The binder covers a largely helical surface of its target, a glutamyl-tRNA amidotransferase from the Parcubacteria group, where charged side chains lie beside a hydrophobic patch. Every structure and effect described here is computed rather than measured.

Target sequence: MALYDTIRQDMTNALKQKDEFRLGVLRMLVAALQNQEIEKHAKLVKSGKEPEPLNDEEVMAVIDRETKKRKEVAMGYEQAGRPDASSQEFAEAKILQMYLPERMHGDELRFAVKALYESVPETDRLQFGKVMQKISENLRGKADMSEVSVVLRELMQAR

Starting binder: FEEAVERALRAAREALRREGDPRRERDVREEAERLRRMLRNARSREDYRDAEIYFKILAKRFNVPGAEEVLEAFRRKIRQ

Predicted starting complex, target first:
């Protein structure tokens, strides 16, 4: 079953169970997915192409974007001395993250990036773009590519 | 009050469109909708303080024009 269909089914189930918190989170996610569909449809029409629904990668990208937004807001509430509001935003992010595959962070990520960097031929190791392309092919869906980019830049600057 | 918030966020969207940054413009549009919902549902001083904080986060992230004037309007509303 496509990820978008799973999300819609979970929203229906939250409504049936009267789970208002989960329902609110999933409604916002569906609204963001609908906005993304409208943008994709408009681009396809301008290019003379037939409309296409979002695929799972596109759905996951929306979920990633929404998760990052909730975490940024949560940190903002924490810094403003509003821990209850911060906890609410983190709880929303956690529900969204349940639709994403588990991702590498911290030392696990650094180890994986370093191993992949060392697997690149030495002739290509000076070219950030080529190294980044190789690493992204191997870590697609397993790590946040902005975090990977930061780690890679740090490794390449370490002389 | 709510009109001032909408005007400031619309100005931010226009600036992002002129810079050729449609992804950030979409983000402002989506975050503005969430803030609009917060304001419609606000009942207590705490609700308006949370909405003010949310606007501060957006204003810093997106460099919203006229943000300080909107924050002052929030403070006046919260005092009521």
């Amino acid at each position: 079953m496509a990820l978008y269909d799973t999300i819609r089914q979970d929203m229906t189930n939250a409504l049936k169970q009267k789970d208002e918190f989960r329902l609110g989170v999933l409604r916002m996610l569906v609204a963001a997915l609908q906005n993304q569909e409208i943008e994709k449809h408009a681009k396809l029409v301008k290019s003379g192409k037939e409309p296409e629904p979002l695929n799972d990668e596109e759905v996951m990208a929306v979920i990633d974007r929404e998760t990052k937004k909730r975490k940024e807001v949560a940190m903002g509430y924490e810094q403003a001395g509003r821990p209850d509001a911060s906890s609410q935003e983190f709880a929303e992010a956690k529900i969204l993250q349940m639709y994403l595959p588990e991702r590498m962070h911290g030392d696990e990520l650094r180890f994986a990036v370093k191993a992949l960097y060392e697997s690149v031929p030495e002739t290509d190791r000076l070219q950030f773009g080529k190294v980044m392309q190789k690493i992204s092919e191997n870590l697609r869906g397993k790590a946040d590519m902005s975090e990977v980019s930061v780690v890679l830049r740090e490794l390449m600057q370490a002389r | 009050f709510e009109e001032a918030v909408e005007r400031a966020l619309r100005a931010a969207r226009e600036a992002l469109r002129r810079e050729g940054d449609p992804r950030r413009e979409r983000d402002v549009r989506e975050e503005a909708e969430r803030l609009r919902r917060m304001l419609r549902n606000a009942r207590s001083r705490e609700d308006y303080r949370d909405a003010e904080i949310y606007f501060k986060i957006l204003a810093k992230r997106f460099n919203v024009p006229g943000a300080e004037e909107v924050l002052e309007a929030f403070r006046r509303k919260i005092r009521q």

The binder's second helix faces target N35, E39, R65, K69 and R70, while its third lies against target E72, V73, Y77, A80 and R82. Residues belong to the binder unless marked as the target's. Each design is built on and compared with the current lead, initially the starting binder.

Q: Is D27S+R34V+D50G+R61Y likely to gain or lose affinity?

A: It is predicted to lose a great deal. In the lead, D27 forms salt bridges with target R65 and K69, R34 with target E89 and E92, D50 with target R82, and R61 with target E72. All four charges disappear, and the variant has no reliable placement, so no single edit can be blamed.

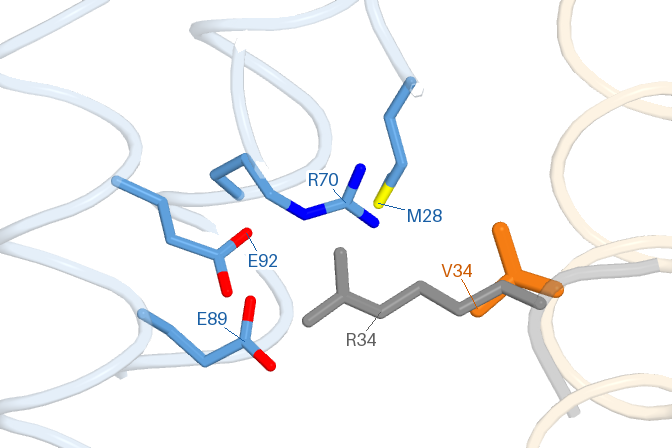
R34V overlaid on the lead's pose near target R70, E89 and E92, with the old side chain gray, the new orange and target residues blue. Dashes in these pictures mark polar contacts in a single prediction; the text follows the consensus of the predictions, so the two can differ.

Q: Is D50Q+Y54L better, worse or a tie?

A: Far worse, by prediction. Besides its salt bridge, D50 packs against target Y77 and makes a backbone hydrogen bond with it. Y54 hydrogen-bonds to target R70 and rests on target V73 and Y77. Glutamine lacks the charge and leucine the hydroxyl and ring, which may explain why docking becomes uncertain.

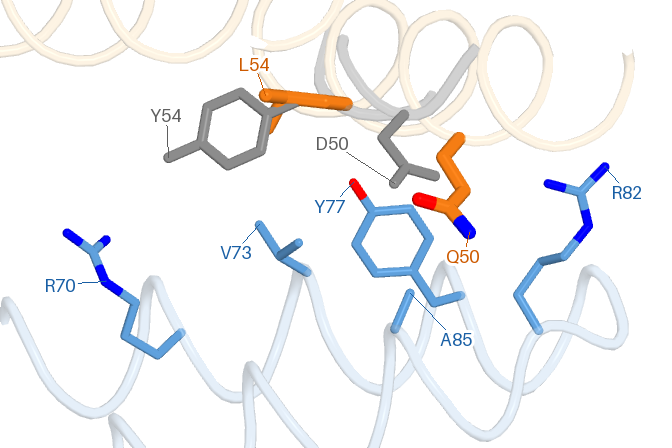
D50Q and Y54L with target R70, V73, Y77 and R82.

Q: Does E31T+D50M do anything to binding?

A: Yes, it sharply weakens predicted binding. In the lead, E31 lies against target K69 and pairs with target R70. These edits remove an acid from each contacting helix, probably costing the bridges to target R70 and R82, and no dependable pose emerges.

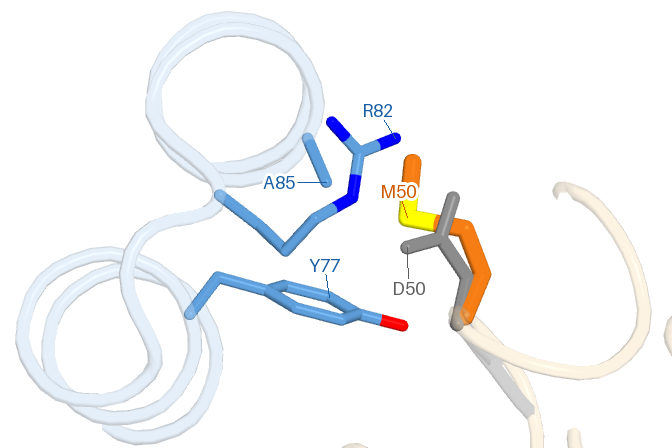
D50M overlaid on the lead's pose beside target Y77 and R82.

Q: How does R23Q+R26L alter the interaction?

A: The modelled interaction is enhanced. R23 had no steady contact, whereas Q23 hydrogen-bonds to target Q36 and R65 and packs against the latter. L26 gives up a salt bridge with target E39 to pack against target N35 and E39, and no longer puts a positive charge near target R65. Less repulsion and closer packing plausibly outweigh the contacts that E30 and E31 lose. Both edits carry forward into the new lead.

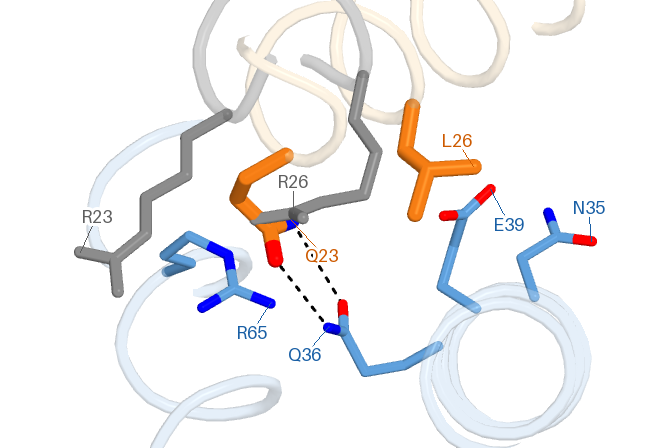
R23Q and R26L with target N35, Q36, E39 and R65.

Q: Is E31M+R34F+D50E+I53V a stronger binder, a weaker binder or no change?

A: A much weaker binder, as computed. M31 and F34 cannot form the lead's salt bridges to target R70, E89 and E92. E50 keeps its charge but is longer, and V53 offers less bulk to target Y77 and A80. Without a trustworthy pose, these effects cannot be separated.

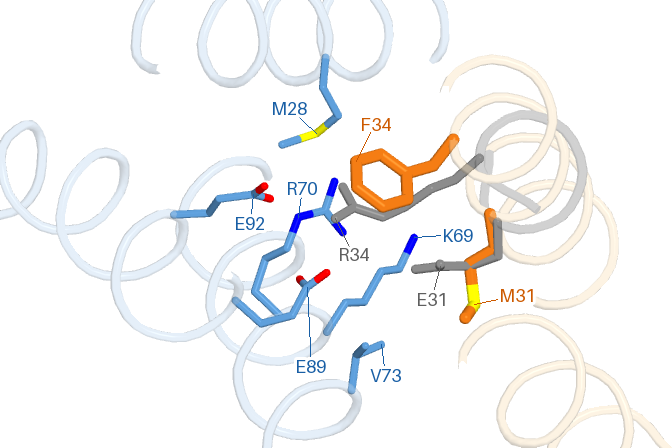
E31M and R34F with target K69, R70, E89 and E92.

Q: Does Q23F+M38F retain less affinity than the current lead?

A: Yes, far less is predicted. F23 loses the hydrogen bonds to target Q36 and R65 and only grazes Q36, while position 38 just brushes target Y77 before and after. Packing by D27, E46 and Y54 also slips. A ring seems a poor replacement for the amide at 23, though M38F may contribute.

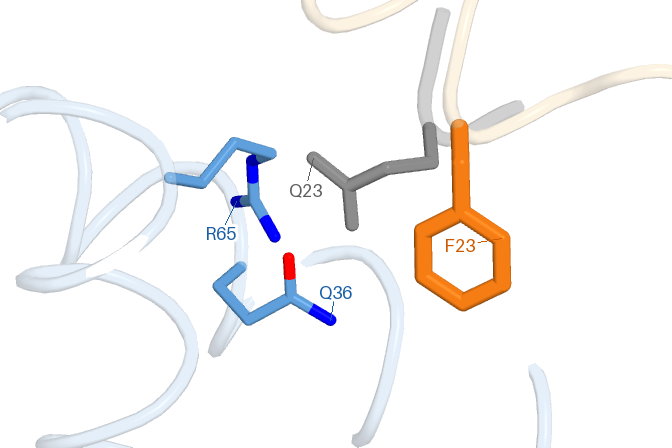
Q23F with target Q36 and R65.

Q: Should P22Y+R34W+I53V+Y54E gain or lose affinity?

A: A large loss is expected. P22 hardly reaches target E39, but R34, I53 and Y54 all make substantial contacts in the lead. Tryptophan cannot pair with the target's acids, and E54 would put a charge against hydrophobic target V73. These are possible causes only, since the variant's position is unresolved.

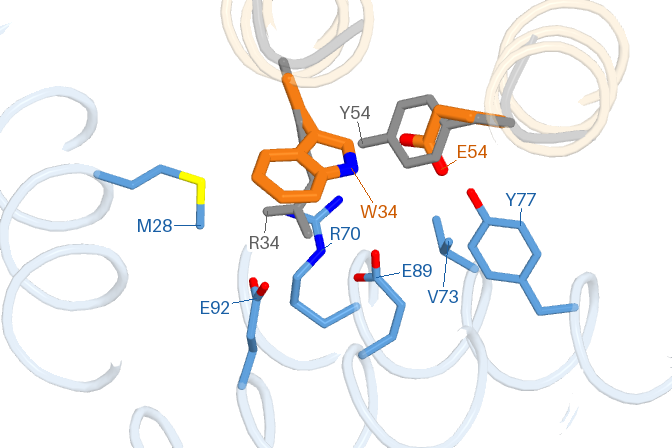
R34W and Y54E overlaid on the lead's pose near target R70, V73, Y77 and E89.

Q: Better, worse or a tie for Q23F+D27W?

A: Much worse in the prediction. F23 again forfeits its hydrogen bonds. W27 packs against target R65 and K69 but loses the salt bridge to K69. Both designs containing Q23F fare poorly, which casts suspicion on that edit without isolating it.

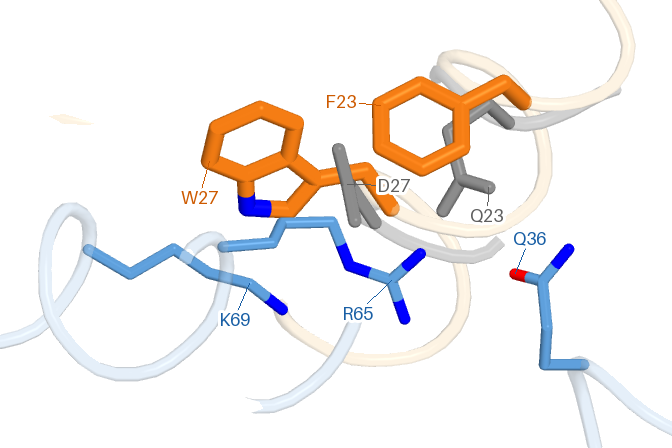
Q23F and D27W with target Q36, R65 and K69.

Q: Does P22H+R34I affect binding at all?

A: Not really, it is predicted to be about neutral. H22, like proline, only skims target E39. I34 loses the bridges to target E89 and E92, but escapes the like charge of target R70 and packs against target M28. The trade appears even, suggesting that arginine is not essential here. Neither edit is kept.

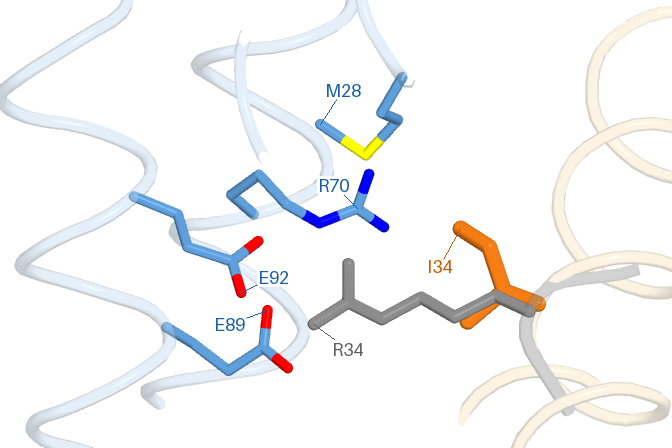
R34I with target M28, R70, E89 and E92.

Q: What does E31D+I53V do to the interaction?

A: It leaves the computed interaction essentially unaltered. The shorter acid at 31 switches its salt bridge from target R70 to K69, and V53 keeps target Y77 but loses A80. Elsewhere, E30 gains a hydrogen bond to target N35 while Q23 lets go of target R65. Both conservative edits seem tolerated, but the lead stays.

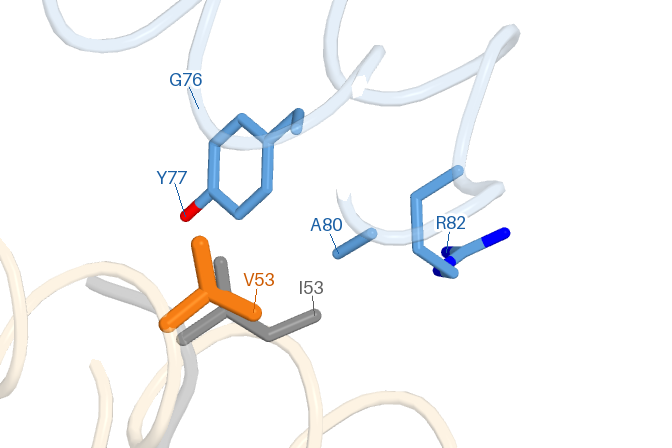
I53V with target G76, Y77 and A80.

Q: Where does R37E+E46I+I53M+Y54H belong: stronger, weaker or no change?

A: Far weaker, by prediction. R37 is marginal in the lead, just reaching target M28. The other edits remove the E46 bridge to target R82 and reshape both residues covering target Y77. Disturbing that patch may be costly, but the model finds no convincing arrangement to show it.

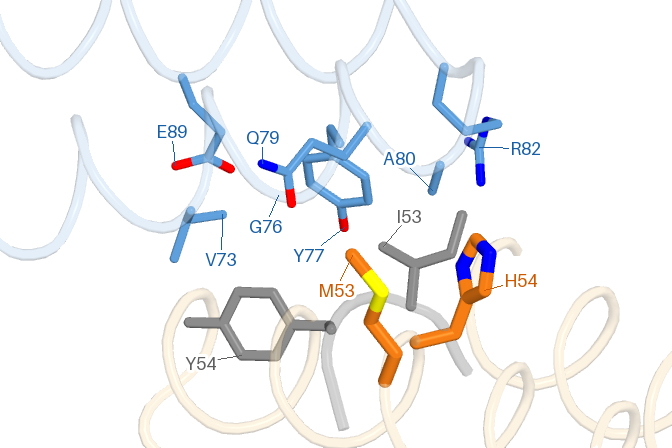
I53M and Y54H with target V73, Y77, A80 and R82.

Q: Does L26T+E30I hold less affinity than the current lead?

A: Yes, it is predicted to hold less. T26 still touches target N35 but no longer E39. I30 packs against target A32 and avoids the like charge of target E66, yet surrenders a salt bridge to target K69. The new packing apparently does not repay the losses.

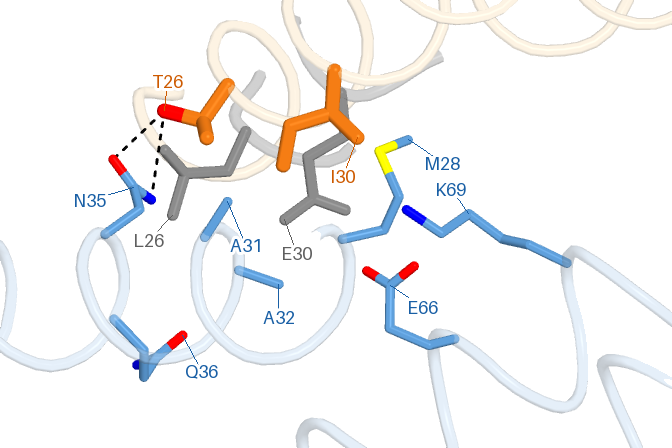
L26T and E30I with target A32, N35, E66 and K69.

Q: Is affinity likely to rise or fall with R34A+E46D+I53A+R61A?

A: It is predicted to fall steeply. The alanines strip away side chains that meet target E89, E92, Y77, A80 and E72, while D46 shortens the acid facing target R82. Unlike the earlier isoleucine, A34 offers little replacement packing. No credible pose remains, perhaps from the accumulated losses.

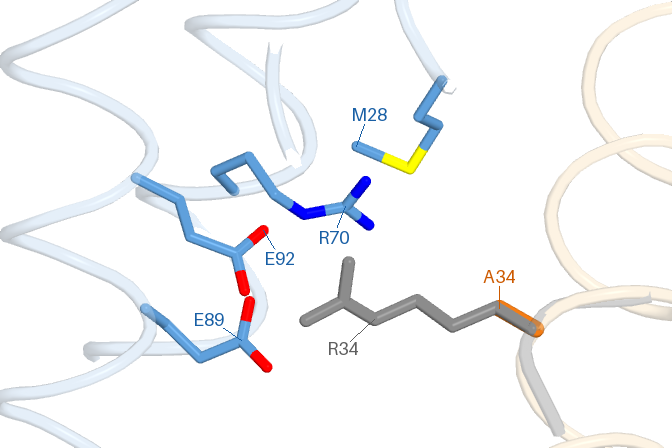
R34A overlaid on the lead's pose near target M28, R70, E89 and E92.

Q: Does E30L+E31D+R61L+Q80S rate as better, worse or a tie?

A: Worse, as modelled. L30 trades its bridge to target K69 for packing against target A31 and A32. D31 moves from target R70 to K69, but D27 loses that lysine. L61 drops the bridge to target E72, and position 80 has no steady contact either way. With E31D tolerated earlier, the lost charges at 30 and 61 are likelier causes.

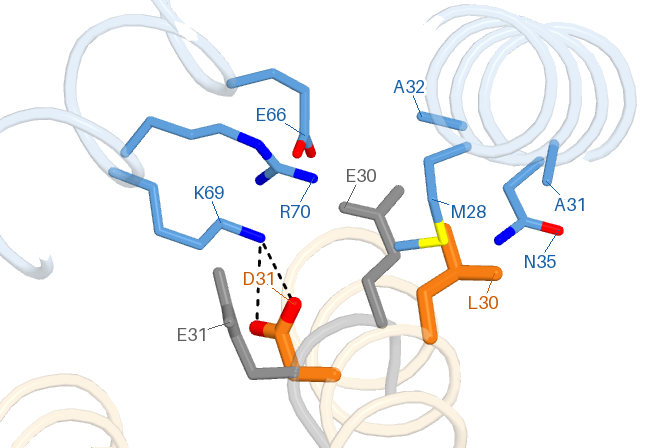
E30L and E31D with target A31, A32, K69 and R70.

Q: Does P22Y+V28A+E31D+E46R make any difference to binding?

A: Yes, it strengthens predicted binding. D31 pairs with target K69 instead of R70 as D27 releases that lysine, and L26 gains packing against target Q36. Y22 remains peripheral, and position 28 still has no steady contact. R46 keeps packing against target R82, although a salt bridge becomes a like-charge pairing. The contacts do not explain the gain well. All four edits carry forward into the new lead.

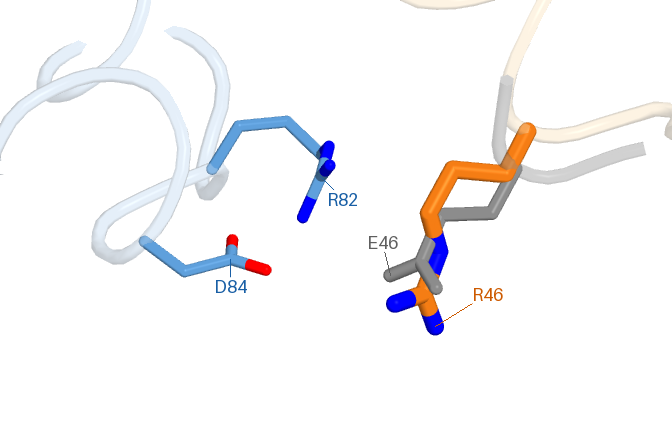
E46R with target R82 and D84.

Q: How does E25V+A28S+I57F+F62Y change the interaction?

A: The predicted interaction is diminished. Positions 25, 28 and 62 have no steady target contact before or after. F57 keeps target V73 but shifts from target E72 to K69, while E30 loses its bridge to that lysine and L26 leaves target Q36. The larger ring may crowd the site, though indirect effects of the other edits remain possible.

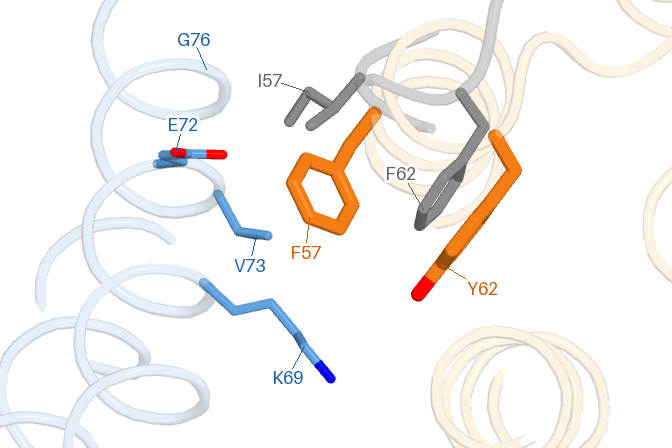
I57F and F62Y with target K69, E72, V73 and G76.

The best design overall combines R23Q+R26L with P22Y+V28A+E31D+E46R. It has a confidently modelled interface and is predicted to bind far better than the start.

Final binder: FEEAVERALRAAREALRREGDYQRELDAREDAERLRRMLRNARSRRDYRDAEIYFKILAKRFNVPGAEEVLEAFRRKIRQ

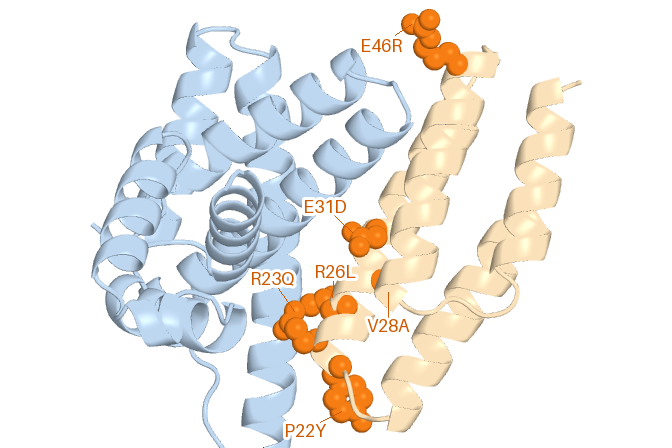
The whole final complex, with the target pale blue, the binder pale orange and side chains that differ from the start as orange spheres.

On the binder's second helix, the predictions favor a neutral hydrogen-bonding side chain at 23 and leucine at 26, facing target N35, Q36 and R65, plus acids at 30 and 31 for target K69. Position 34 accepts arginine for target E89 or isoleucine for target M28.

On the third helix, they favor aspartate at 50 for target Y77 and R82, branched hydrophobic side chains at 53 and 57 and tyrosine at 54 over target V73, Y77 and A80, and arginine at 61 for target E72. Position 46 need not be acidic.

They argue against phenylalanine at 23 or 57, hydrophobic replacements at 30, replacing D50 or Y54, and removing several salt bridges at once. Because every design changes several residues, each of these preferences is an inference.